The target is TOMM precursor leader peptide-binding protein, from Nonomuraea, and the binder is a minibinder of 66 residues.

Target sequence: MIMRPPDLIVTVGAFGAAAARLLSGPATRLADAPPAGREIDLPPATATVVLAASVPAPAVELELSRAAHLRDFAFLPVVLDHPRLRVGPVSRAGSRGCSTCYRNRVRQHAANVSAQEAVEEHHRRHPEVADRGYLAHWPALAAALAALAAQADPADTTRVRHLDLLSNTPLVSRLVPVHGCAVCAPEAAEAPQLRSIVRLRGVVEELETE

Starting binder sequence: MSDEERIREIFKAAFRSLFKLYKAAGLTKEEARSEVYPYYIRFAQISGDYELLDPIYEEVEREFFS

Modelled complex:
């Protein structure tokens, strides 16, 4: 299956704009990421959205990922997050492993969550940081990783593709979906305790009838 | 341009950018190929589609050595 160009690419900074130009087709709309608190216009026929970001933009990424689950479009983040270029996870309705899951797993394993939050707040207050330079080969590699993600099995949304910018090494990891994620598993979040009780009762009942 | 041609151009741009990087760093053509070839292999492994990537990489490699 051949990837079609995205309908919309939301951009943050100069690297994001350069990657977006490589991913665009004739009908692709480009839009700068809006300031905090403003919404992105998503026409009803929108099928594929990419975020191409020069720095982490968790507010925009989480919003687009959530929208993808609610409105059933495919969302792919392409994020320059030193020392790695990250592509994925893909968000879409009915799938597991979204940007909220990714952020929770990153925070779960972070050595210093407070420092990470301070950097994120700094980027929010100083959007000009996203206009800093990037190496000339990064946008084309980002586009290639995005093309690999788009050609993958649509059901395989948990793969996260990286380029390690220090070693120039492409790699793939799998995101473990968060149990009860409010975005990609809302039924489990609403009644996780009830589901556990039902399974335990089934096991106990089987043992008692032996 | 067809969607298939767009995908080919994306990968060509990636390999061309890598060759340009290593040439600018002062590597010989053979040394640059030794640094770029692992990217091609890794992209093919990740996609599972050597039939797509083999002719793309070969074209760019040929172009670089011409």
């Amino acid at each position: 299956m051949i990837m079609r160009p995205p309908d919309l690419i939301v951009t943050v900074g100069a690297f994001g704009a350069a990657a977006a130009r490589l991913l665009s087709g004739p009908a692709t709309r480009l839009a700068d990421a809006p300031p905090a608190g403003r919404e992105i216009d998503l026409p009803p026929a929108t099928a594929t959205v990419v975020l191409a970001a020069s720095v982490p933009a968790p507010a925009v990424e989480l919003e687009l990922s959530r929208a993808a689950h609610l409105r059933d479009f495919a969302f792919l983040p392409v994020v320059l997050d030193h020392p790695r270029l990250r592509v994925g996870p893909v968000s879409r309705a009915g799938s597991r492993g979204c940007s909220t899951c990714y952020r929770n797993r990153v925070r779960q394993h972070a050595a210093n969550v407070s420092a990470q939050e301070a950097v994120e707040e700094h980027h929010r207050r100083h959007p000009e940081v996203a206009d800093r330079g990037y190496l000339a080969h990064w946008p084309a590699l980002a586009a290639a990783l995005a093309a690999l993600a788009a050609q993958a099995d649509p059901a395989d949304t948990t793969r996260v593709r990286h380029l390690d910018l220090l070693s120039n090494t492409p790699l793939v990891s799998r995101l473990v979906p968060v149990h009860g994620c409010a975005v990609c598993a809302p039924e489990a979040a609403e009644a996780p305790q009830l589901r556990s009780i039902v399974r335990l009762r089934g096991v106990v009942e089987e043992l008692e009838t032996e | 341009m067809s969607d298939e041609e767009r995908i080919r151009e994306i990968f060509k741009a990636a390999f061309r950018s890598l060759f340009k990087l290593y040439k600018a760093a002062g590597l010989t053509k053979e040394e640059a190929r030794s640094e770029v070839y692992p990217y091609y292999i890794r992209f093919a492994q990740i996609s599972g589609d050597y039939e797509l990537l083999d002719p793309i990489y070969e074209e760019v490699e040929r172009e670089f050595f011409s």

Everything said here about structure and binding comes from computation; no laboratory measurement of affinity stands behind any of it.

The first step made three changes to the starting design, the first parent: D3N and R6L on the binder's helix 1, and I46Q on its helix 2. Together they probably impaired binding, by a plain margin. In the parent, D3 touched the target's I2 and R4, R6 lay against P5 and hydrogen-bonded to the backbone of L23 and S24, and I46 sat against L148 and V172. The variant's own contacts could not be modelled reliably. One likely cost is that leucine, having no polar group, could not replace the hydrogen bonds of R6, but the three changes were not separated. The parent stayed as it was.

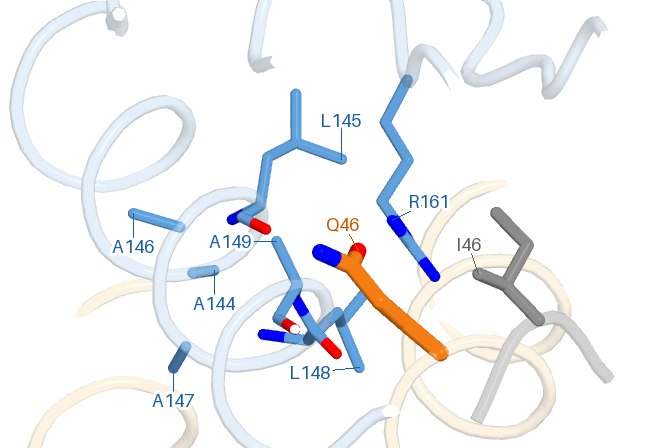
I46Q on the binder, laid onto the earlier pose, near target residues A144, L148 and R161; the old side chain is gray, the new one orange and the target's residues blue. These views use one predicted model apiece and draw its polar contacts as dashes; the discussion ignores those that don't recur across predictions.

The second step changed I10V and S17N on helix 1 and Y39W on helix 2. Annotation for the trio: predicted to be strongly affinity-reducing. In the parent, I10 packed against the target's A143 and A144, S17 touched H137, and Y39 rested on L141, N168 and P170 while its side chain hydrogen-bonded to the backbone of N168. No dependable model of the new contacts emerged. Tryptophan is larger than tyrosine and lacks its hydroxyl, so the hydrogen bond at N168 may have been lost, though any of the three could have contributed. The parent was kept.

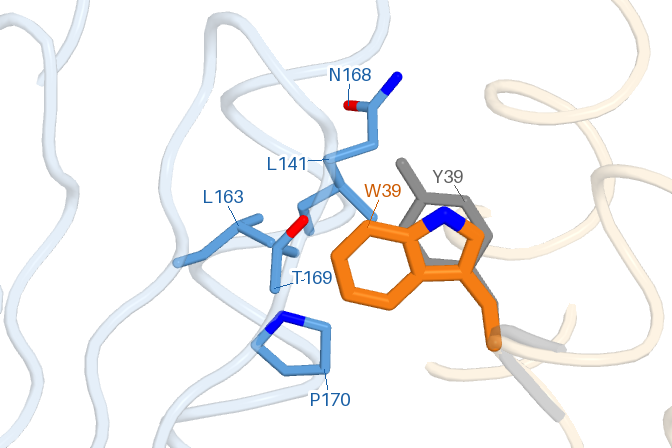
Y39W on the binder, with target residues L141, L163, N168 and P170.

The third step was a single change, F11A, on helix 1. For this variant, binding to the target probably deteriorated, and by a large margin. The phenylalanine had packed against the target's A144, A147 and L148. The replacement could not be placed with confidence, but alanine is far smaller and has no ring, so most of that apolar contact was presumably given up. Because nothing else changed, the predicted loss belongs to this position. The starting design remained the parent.

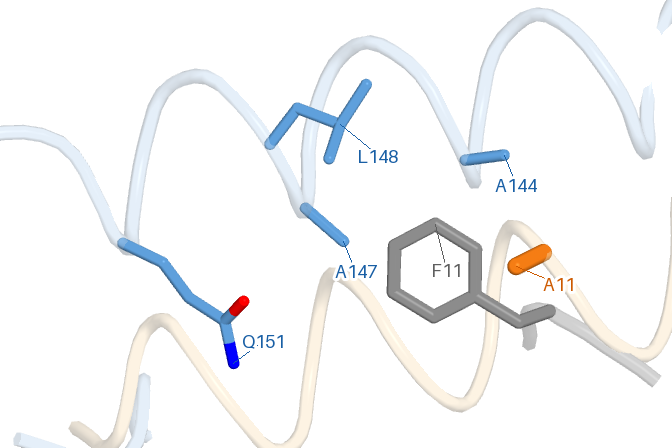
F11A on the binder, laid onto the earlier pose, with target residues A144, A147, L148 and Q151.

The fourth step combined R6Y and L21I on helix 1 with I46D on helix 2. Mutant R6Y, L21I, I46D; target binding predicted to be greatly diminished. R6 had supplied hydrogen bonds to the backbone of the target's L23 and S24 as well as contact with P5; L21 had leaned on H137; I46 had sat against L148 and V172. The variant's interface was left unresolved. Aspartate puts a charge where an apolar side chain had met apolar neighbors, which may have hurt, but the blame cannot be divided among the three. The parent did not change.

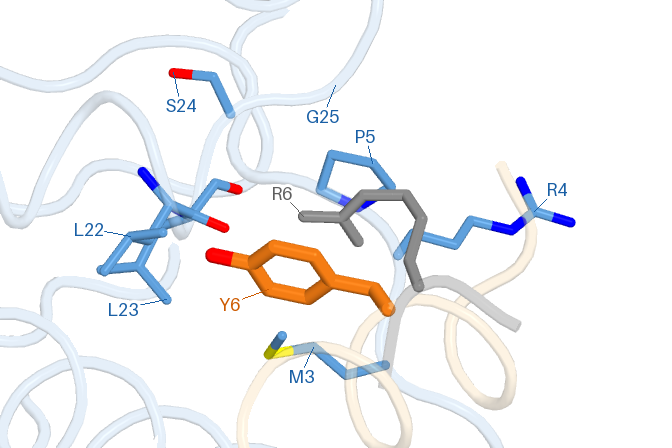
R6Y on the binder, laid onto the earlier pose, with target residues P5, L23 and S24.

The fifth step brought together I10T on helix 1 and F43L and I46E on helix 2. When these were introduced into the parent, predicted binding declined sharply. The parent's I10 had packed on the target's A143 and A144, F43 on L141, A144, L148 and P170, and I46 on L148 and V172. No trustworthy arrangement was found for the new side chains. Leucine is smaller than phenylalanine and has no ring, so F43L may have thinned the apolar contact, but this trio says nothing certain about any one member. The parent carried on unchanged.

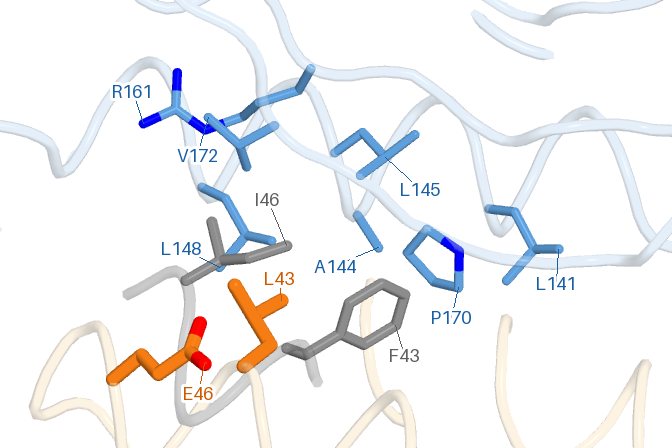
F43L and I46E on the binder, laid onto the earlier pose, with target residues L141, A144, L148, R161 and P170.

The sixth step joined I10V and L18F on helix 1 to L52R on helix 3. Applied to the parent, the set was predicted to disfavor binding strongly. I10 had contacted the target's A143 and A144, and L18 had contacted L141, while L52 had only grazed Q151. The new contacts could not be assigned. Valine is slightly smaller than isoleucine and phenylalanine is larger than leucine, so the fit along helix 1 may have suffered, but the contacts do not show which change mattered. The parent was retained.

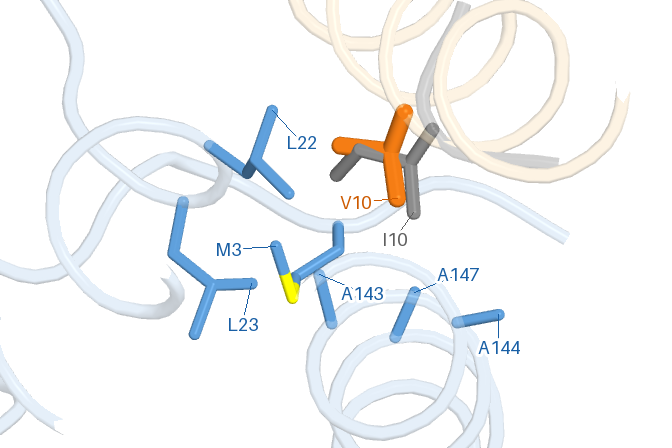
I10V on the binder, with target residues L23, A143, A144 and A147.

The seventh step changed F11Y and L21F on helix 1 and R42L on helix 2. The three together probably made no difference to binding. This time the model was clear. Y11 still packed on the target's A144 and L148 and added a hydrogen bond to Q151, though it no longer contacted A147. F21 touched L135 as well as H137. L42 kept its contact with P170 but lost the hydrogen bond that R42 had made to that residue's backbone. Elsewhere, the binder's R6 gained a bond to the backbone of M3, L18 reached H137 and Y22 bonded to N168, while F43 lost L141 and I46 lost V172. The gains and losses may simply have offset one another. With no predicted advantage, the variant was not carried forward.

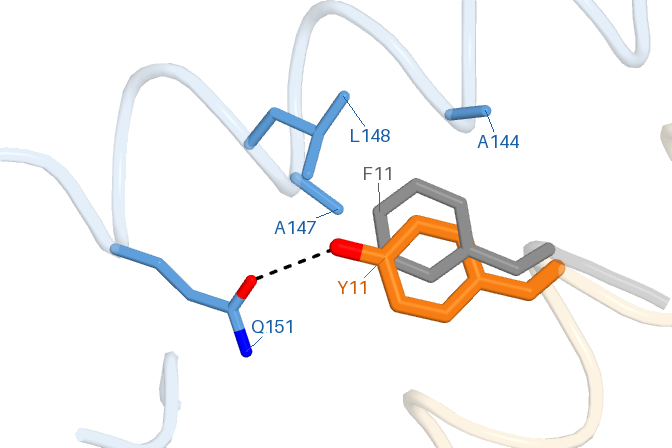
F11Y on the binder, with target residues A144, A147, L148 and Q151.

The eighth step was F43Y alone, on helix 2. Annotation for F43Y: predicted to be strongly affinity-reducing. F43 had been surrounded by the target's L141, A144, L148 and P170, all apolar. Tyrosine keeps the ring and adds a hydroxyl, and that polar group was probably unwelcome in such company, although the variant's pose was too uncertain to show where it went. As a lone change, it ties the predicted loss to this position. The parent stood.

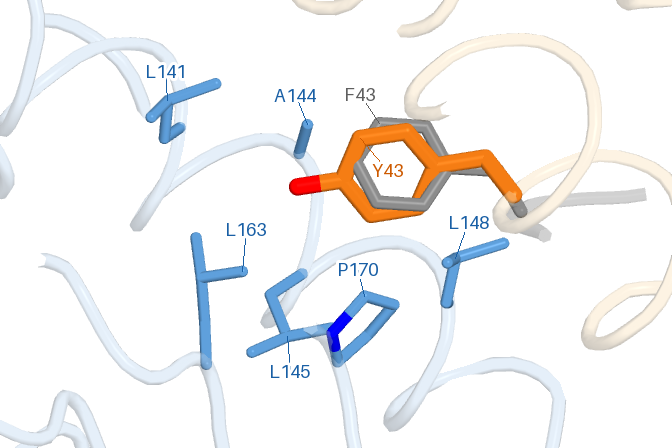
F43Y on the binder, with target residues L141, A144, L148 and P170.

The ninth step paired I10V on helix 1 with F43L and S47A on helix 2. For this variant, binding to the target probably deteriorated, again by a large margin. I10 had rested on the target's A143 and A144 and F43 on L141, A144, L148 and P170, whereas S47 had made only slight contact with L148. The model gave no reliable view of the replacements. Two apolar side chains had been trimmed at once, which may have weakened the packing, but their shares cannot be told apart. The parent was unaltered.

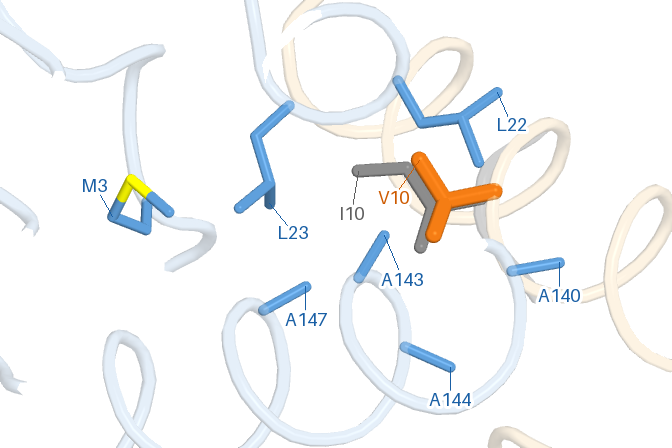
I10V on the binder, with target residues A140, A143, A144 and A147.

The tenth step made D3N and R6K on helix 1 and F43W on helix 2. Mutant D3N, R6K, F43W; target binding predicted to be greatly diminished. D3 had touched the target's I2 and R4, R6 had bonded to the backbone of L23 and S24 and packed on P5, and F43 had filled the space by L141, A144, L148 and P170. What replaced these contacts remained unclear. Lysine keeps the positive charge of arginine, so charge alone does not explain the result; the greater bulk of tryptophan is one possible cause among three changes. The parent persisted.

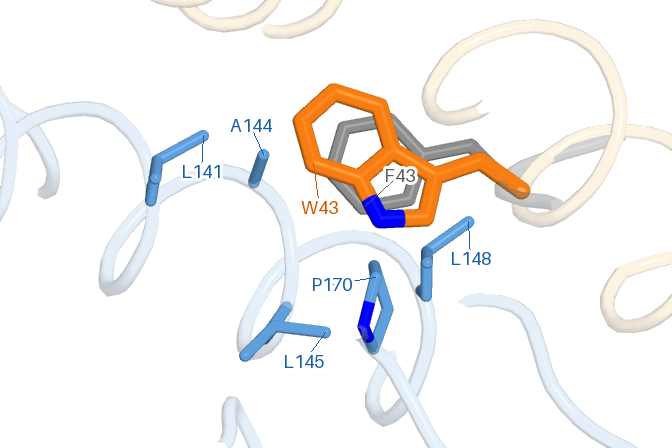
F43W on the binder, laid onto the earlier pose, with target residues L141, A144, L148 and P170.

The eleventh step was A14Y alone, on helix 1. When it was introduced into the parent, predicted binding declined sharply. A14 had packed against the target's A140, one small side chain against another. Tyrosine is much larger, and there was probably no room for it there; the model did not settle on a position for it. The parent kept its alanine.

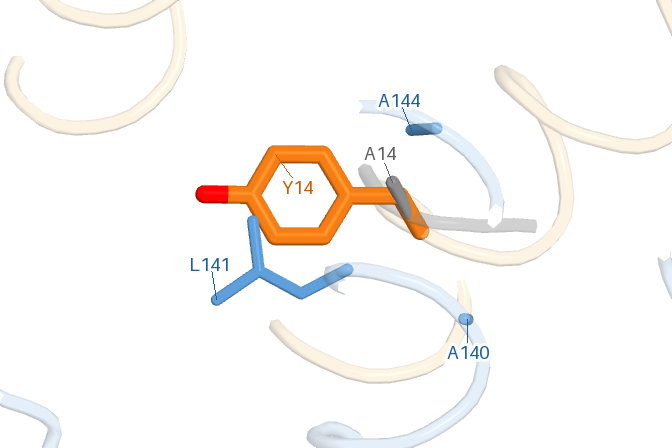
A14Y on the binder, with target residues A140, L141 and A144.

The twelfth step combined I7W and S17K on helix 1 with F43L on helix 2. Applied to the parent, the trio was predicted to disfavor binding strongly. I7 had packed on the target's M3, S17 on H137, and F43 on L141, A144, L148 and P170. None of the new contacts could be read with confidence. The changes brought a bulky ring, a long charged chain and a smaller apolar group to three separate places, and the contacts do not reveal which was costly. The parent was kept.

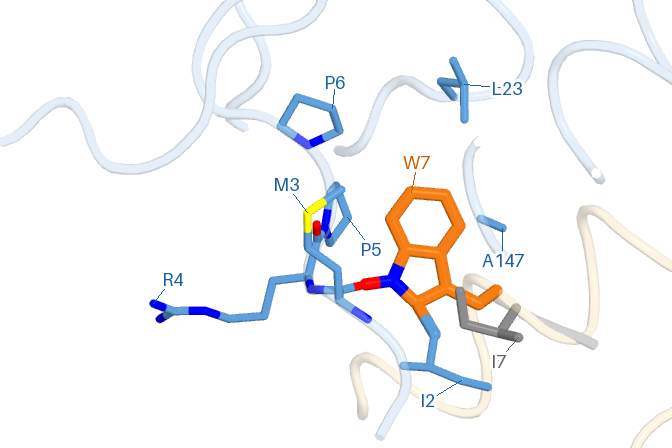
I7W on the binder, with target residues M3, P5, L23 and A147.

The thirteenth step returned to position 14 with A14D alone. The change probably impaired binding, and severely. The parent's alanine had sat against the target's A140. Aspartate is only moderately larger, but it carries a negative charge, which likely fits poorly beside an apolar alanine. The modelled pose was not firm enough to show more. The parent remained in place.

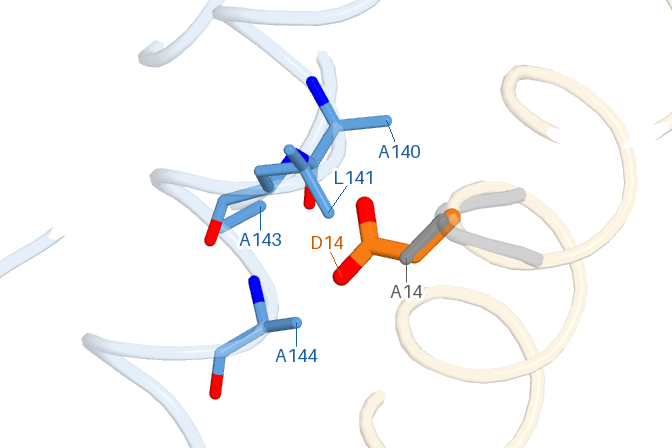
A14D on the binder, laid onto the earlier pose, with target residues A140, L141, A143 and A144.

The fourteenth step was I7A alone, on helix 1. Annotation for I7A: predicted to be affinity-reducing, plainly though not drastically. I7 had packed on the target's M3. Alanine retains the apolar character but little of the size, so much of that contact was probably lost, though no clear pose confirmed it. The starting design was still the parent.

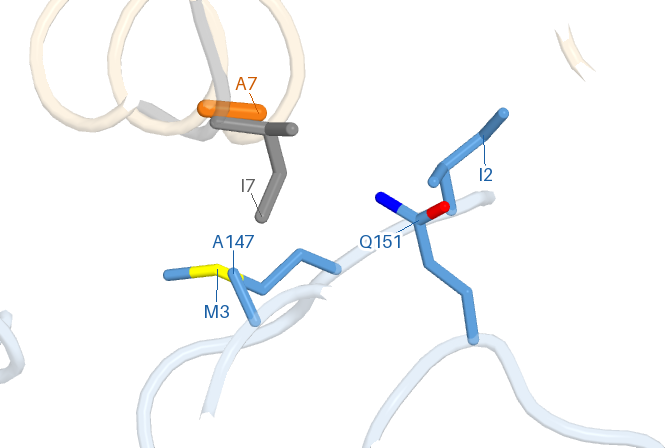
I7A on the binder, with target residues I2, M3, A147 and Q151.

The fifteenth step was I46E alone, on helix 2. For this variant, binding to the target probably improved, by a plain margin. I46 had packed on the target's L148 and V172. E46 kept the contact with L148, gave up V172 and formed a salt bridge with R161. The pairing of negative with positive charge is the likely source of the gain. Elsewhere, the binder's Y39 picked up contact with L163 while F43 lost L141. The design with E46 became the new parent.

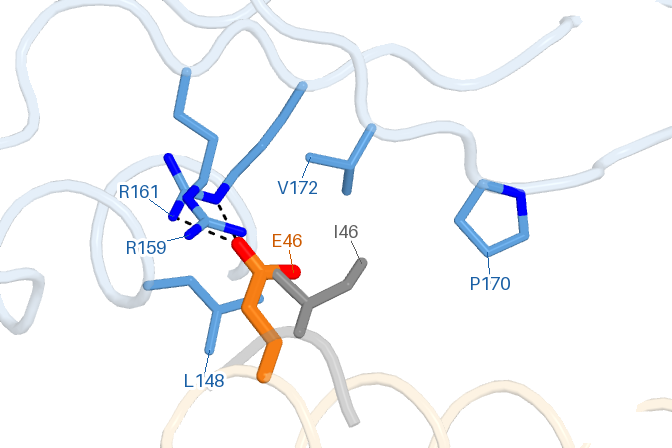
I46E on the binder, with target residues L148, R159, R161 and V172.

The sixteenth step made A14T alone on this new parent. Mutant A14T; target binding predicted to be greatly diminished. In the E46 design, A14 made only light contact with the target's A140, L141 and A144. Threonine is larger than alanine and adds a hydroxyl, and even that modest increase was probably too much, although the new side chain could not be placed reliably. The parent with E46 and A14 was retained.

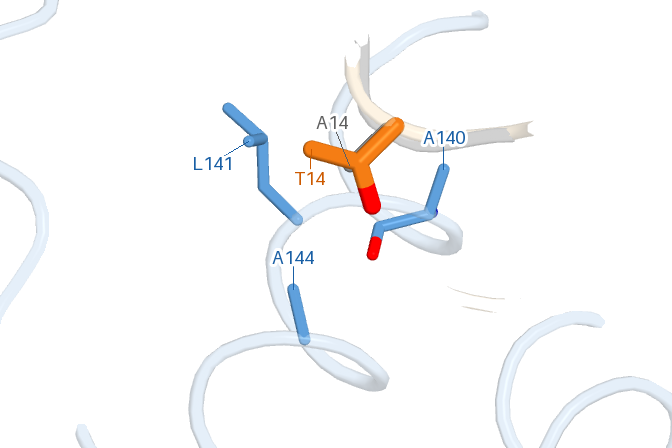
A14T on the binder, laid onto the earlier pose, with target residues A140, L141 and A144.

The seventeenth step changed D3N, F11Y and L21Y, all on helix 1. When they were introduced into the parent, predicted binding improved by a plain margin. D3 had touched the target's R4; N3 instead hydrogen-bonded through its side chain to the backbone of M3. Y11 kept F11's contacts with A144 and A147, lost L148 and gained a hydrogen bond to Q151. Y21 still packed on H137, as L21 had. The binder's Y39 lost its contact with P170. The two added hydrogen bonds may account for the gain, but the changes came as a set and cannot be credited singly. All three were carried into the next parent.

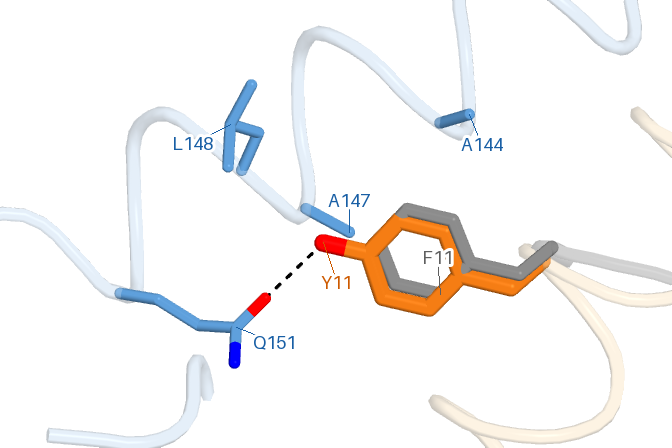
F11Y on the binder, with target residues A144, A147, L148 and Q151.

The eighteenth step was R42F alone, on helix 2. Applied to the parent, R42F was predicted to favor binding strongly. R42 had by then only skimmed the target's P170 and V172. F42 packed on L145, L148, P170, L171 and V172, and a large apolar ring among apolar neighbors is the probable reason for the gain. Around it, Y39 regained P170, F43 regained L141, and E46 formed a salt bridge with R159. This design took over as parent.

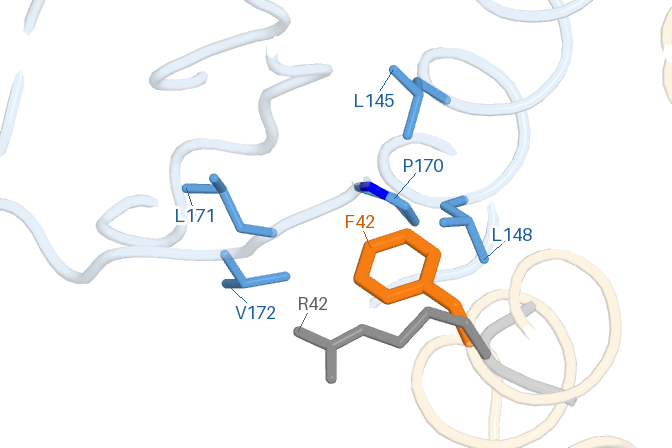
R42F on the binder, with target residues L145, L148, P170, L171 and V172.

That last variant was the best design overall, predicted to bind far better than the start. It differs from it by D3N, F11Y, L21Y, R42F and I46E.

Final binder sequence: MSNEERIREIYKAAFRSLFKYYKAAGLTKEEARSEVYPYYIFFAQESGDYELLDPIYEEVEREFFS

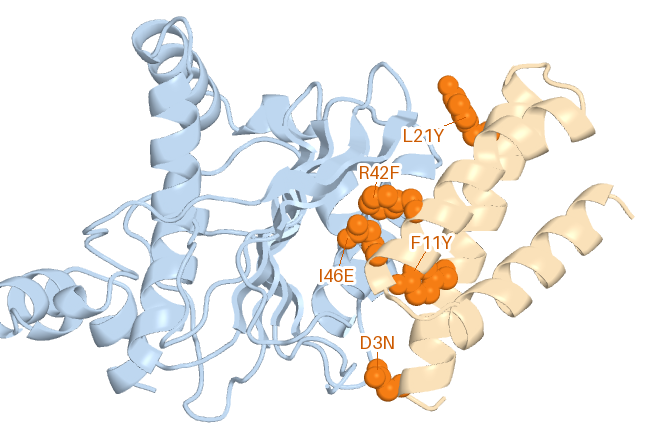
The whole final complex, with the target in pale blue, the binder in pale orange and the side chains that differ from the start as orange spheres.

Taken together, the predictions favor a binder that lays two helices against a largely apolar surface and adds polar groups only where the target can answer them. On helix 2, position 42 favors a large aromatic side chain: phenylalanine there reached L145, L148, P170, L171 and V172 of the target, whereas leucine, tried only within a trio, came out neutral. Position 43 favors phenylalanine itself. Tyrosine alone was predicted to be much worse, and leucine and tryptophan appeared only in losing sets. Position 46 favors glutamate, which can pair with the target's R161 or R159. Its one failure came alongside I10T and F43L, so it needs sound packing around it; glutamine and aspartate failed only in company and remain unresolved.

On helix 1, position 11 needs a ring. Alanine was predicted to be costly, while tyrosine can keep much of the packing and also bond to Q151, though its benefit was never isolated. Position 14 should stay alanine, since tyrosine, aspartate and threonine each failed alone beside A140. Position 7 favors an apolar side chain larger than alanine against M3; tryptophan was tried only in a losing trio. At position 21, an aromatic side chain beside H137 was compatible with neutral or better predictions, but only in sets.

Other positions call for more caution. R6, I10 and Y39 are best left alone, because every set that altered them was predicted to do worse, yet none was tested singly. Asparagine at position 3 belonged to one winning set and two losing ones, so its own value is open. What the predictions most clearly advise against is shrinking the apolar side chains at positions 7 and 11, enlarging or charging position 14, and adding a hydroxyl at position 43.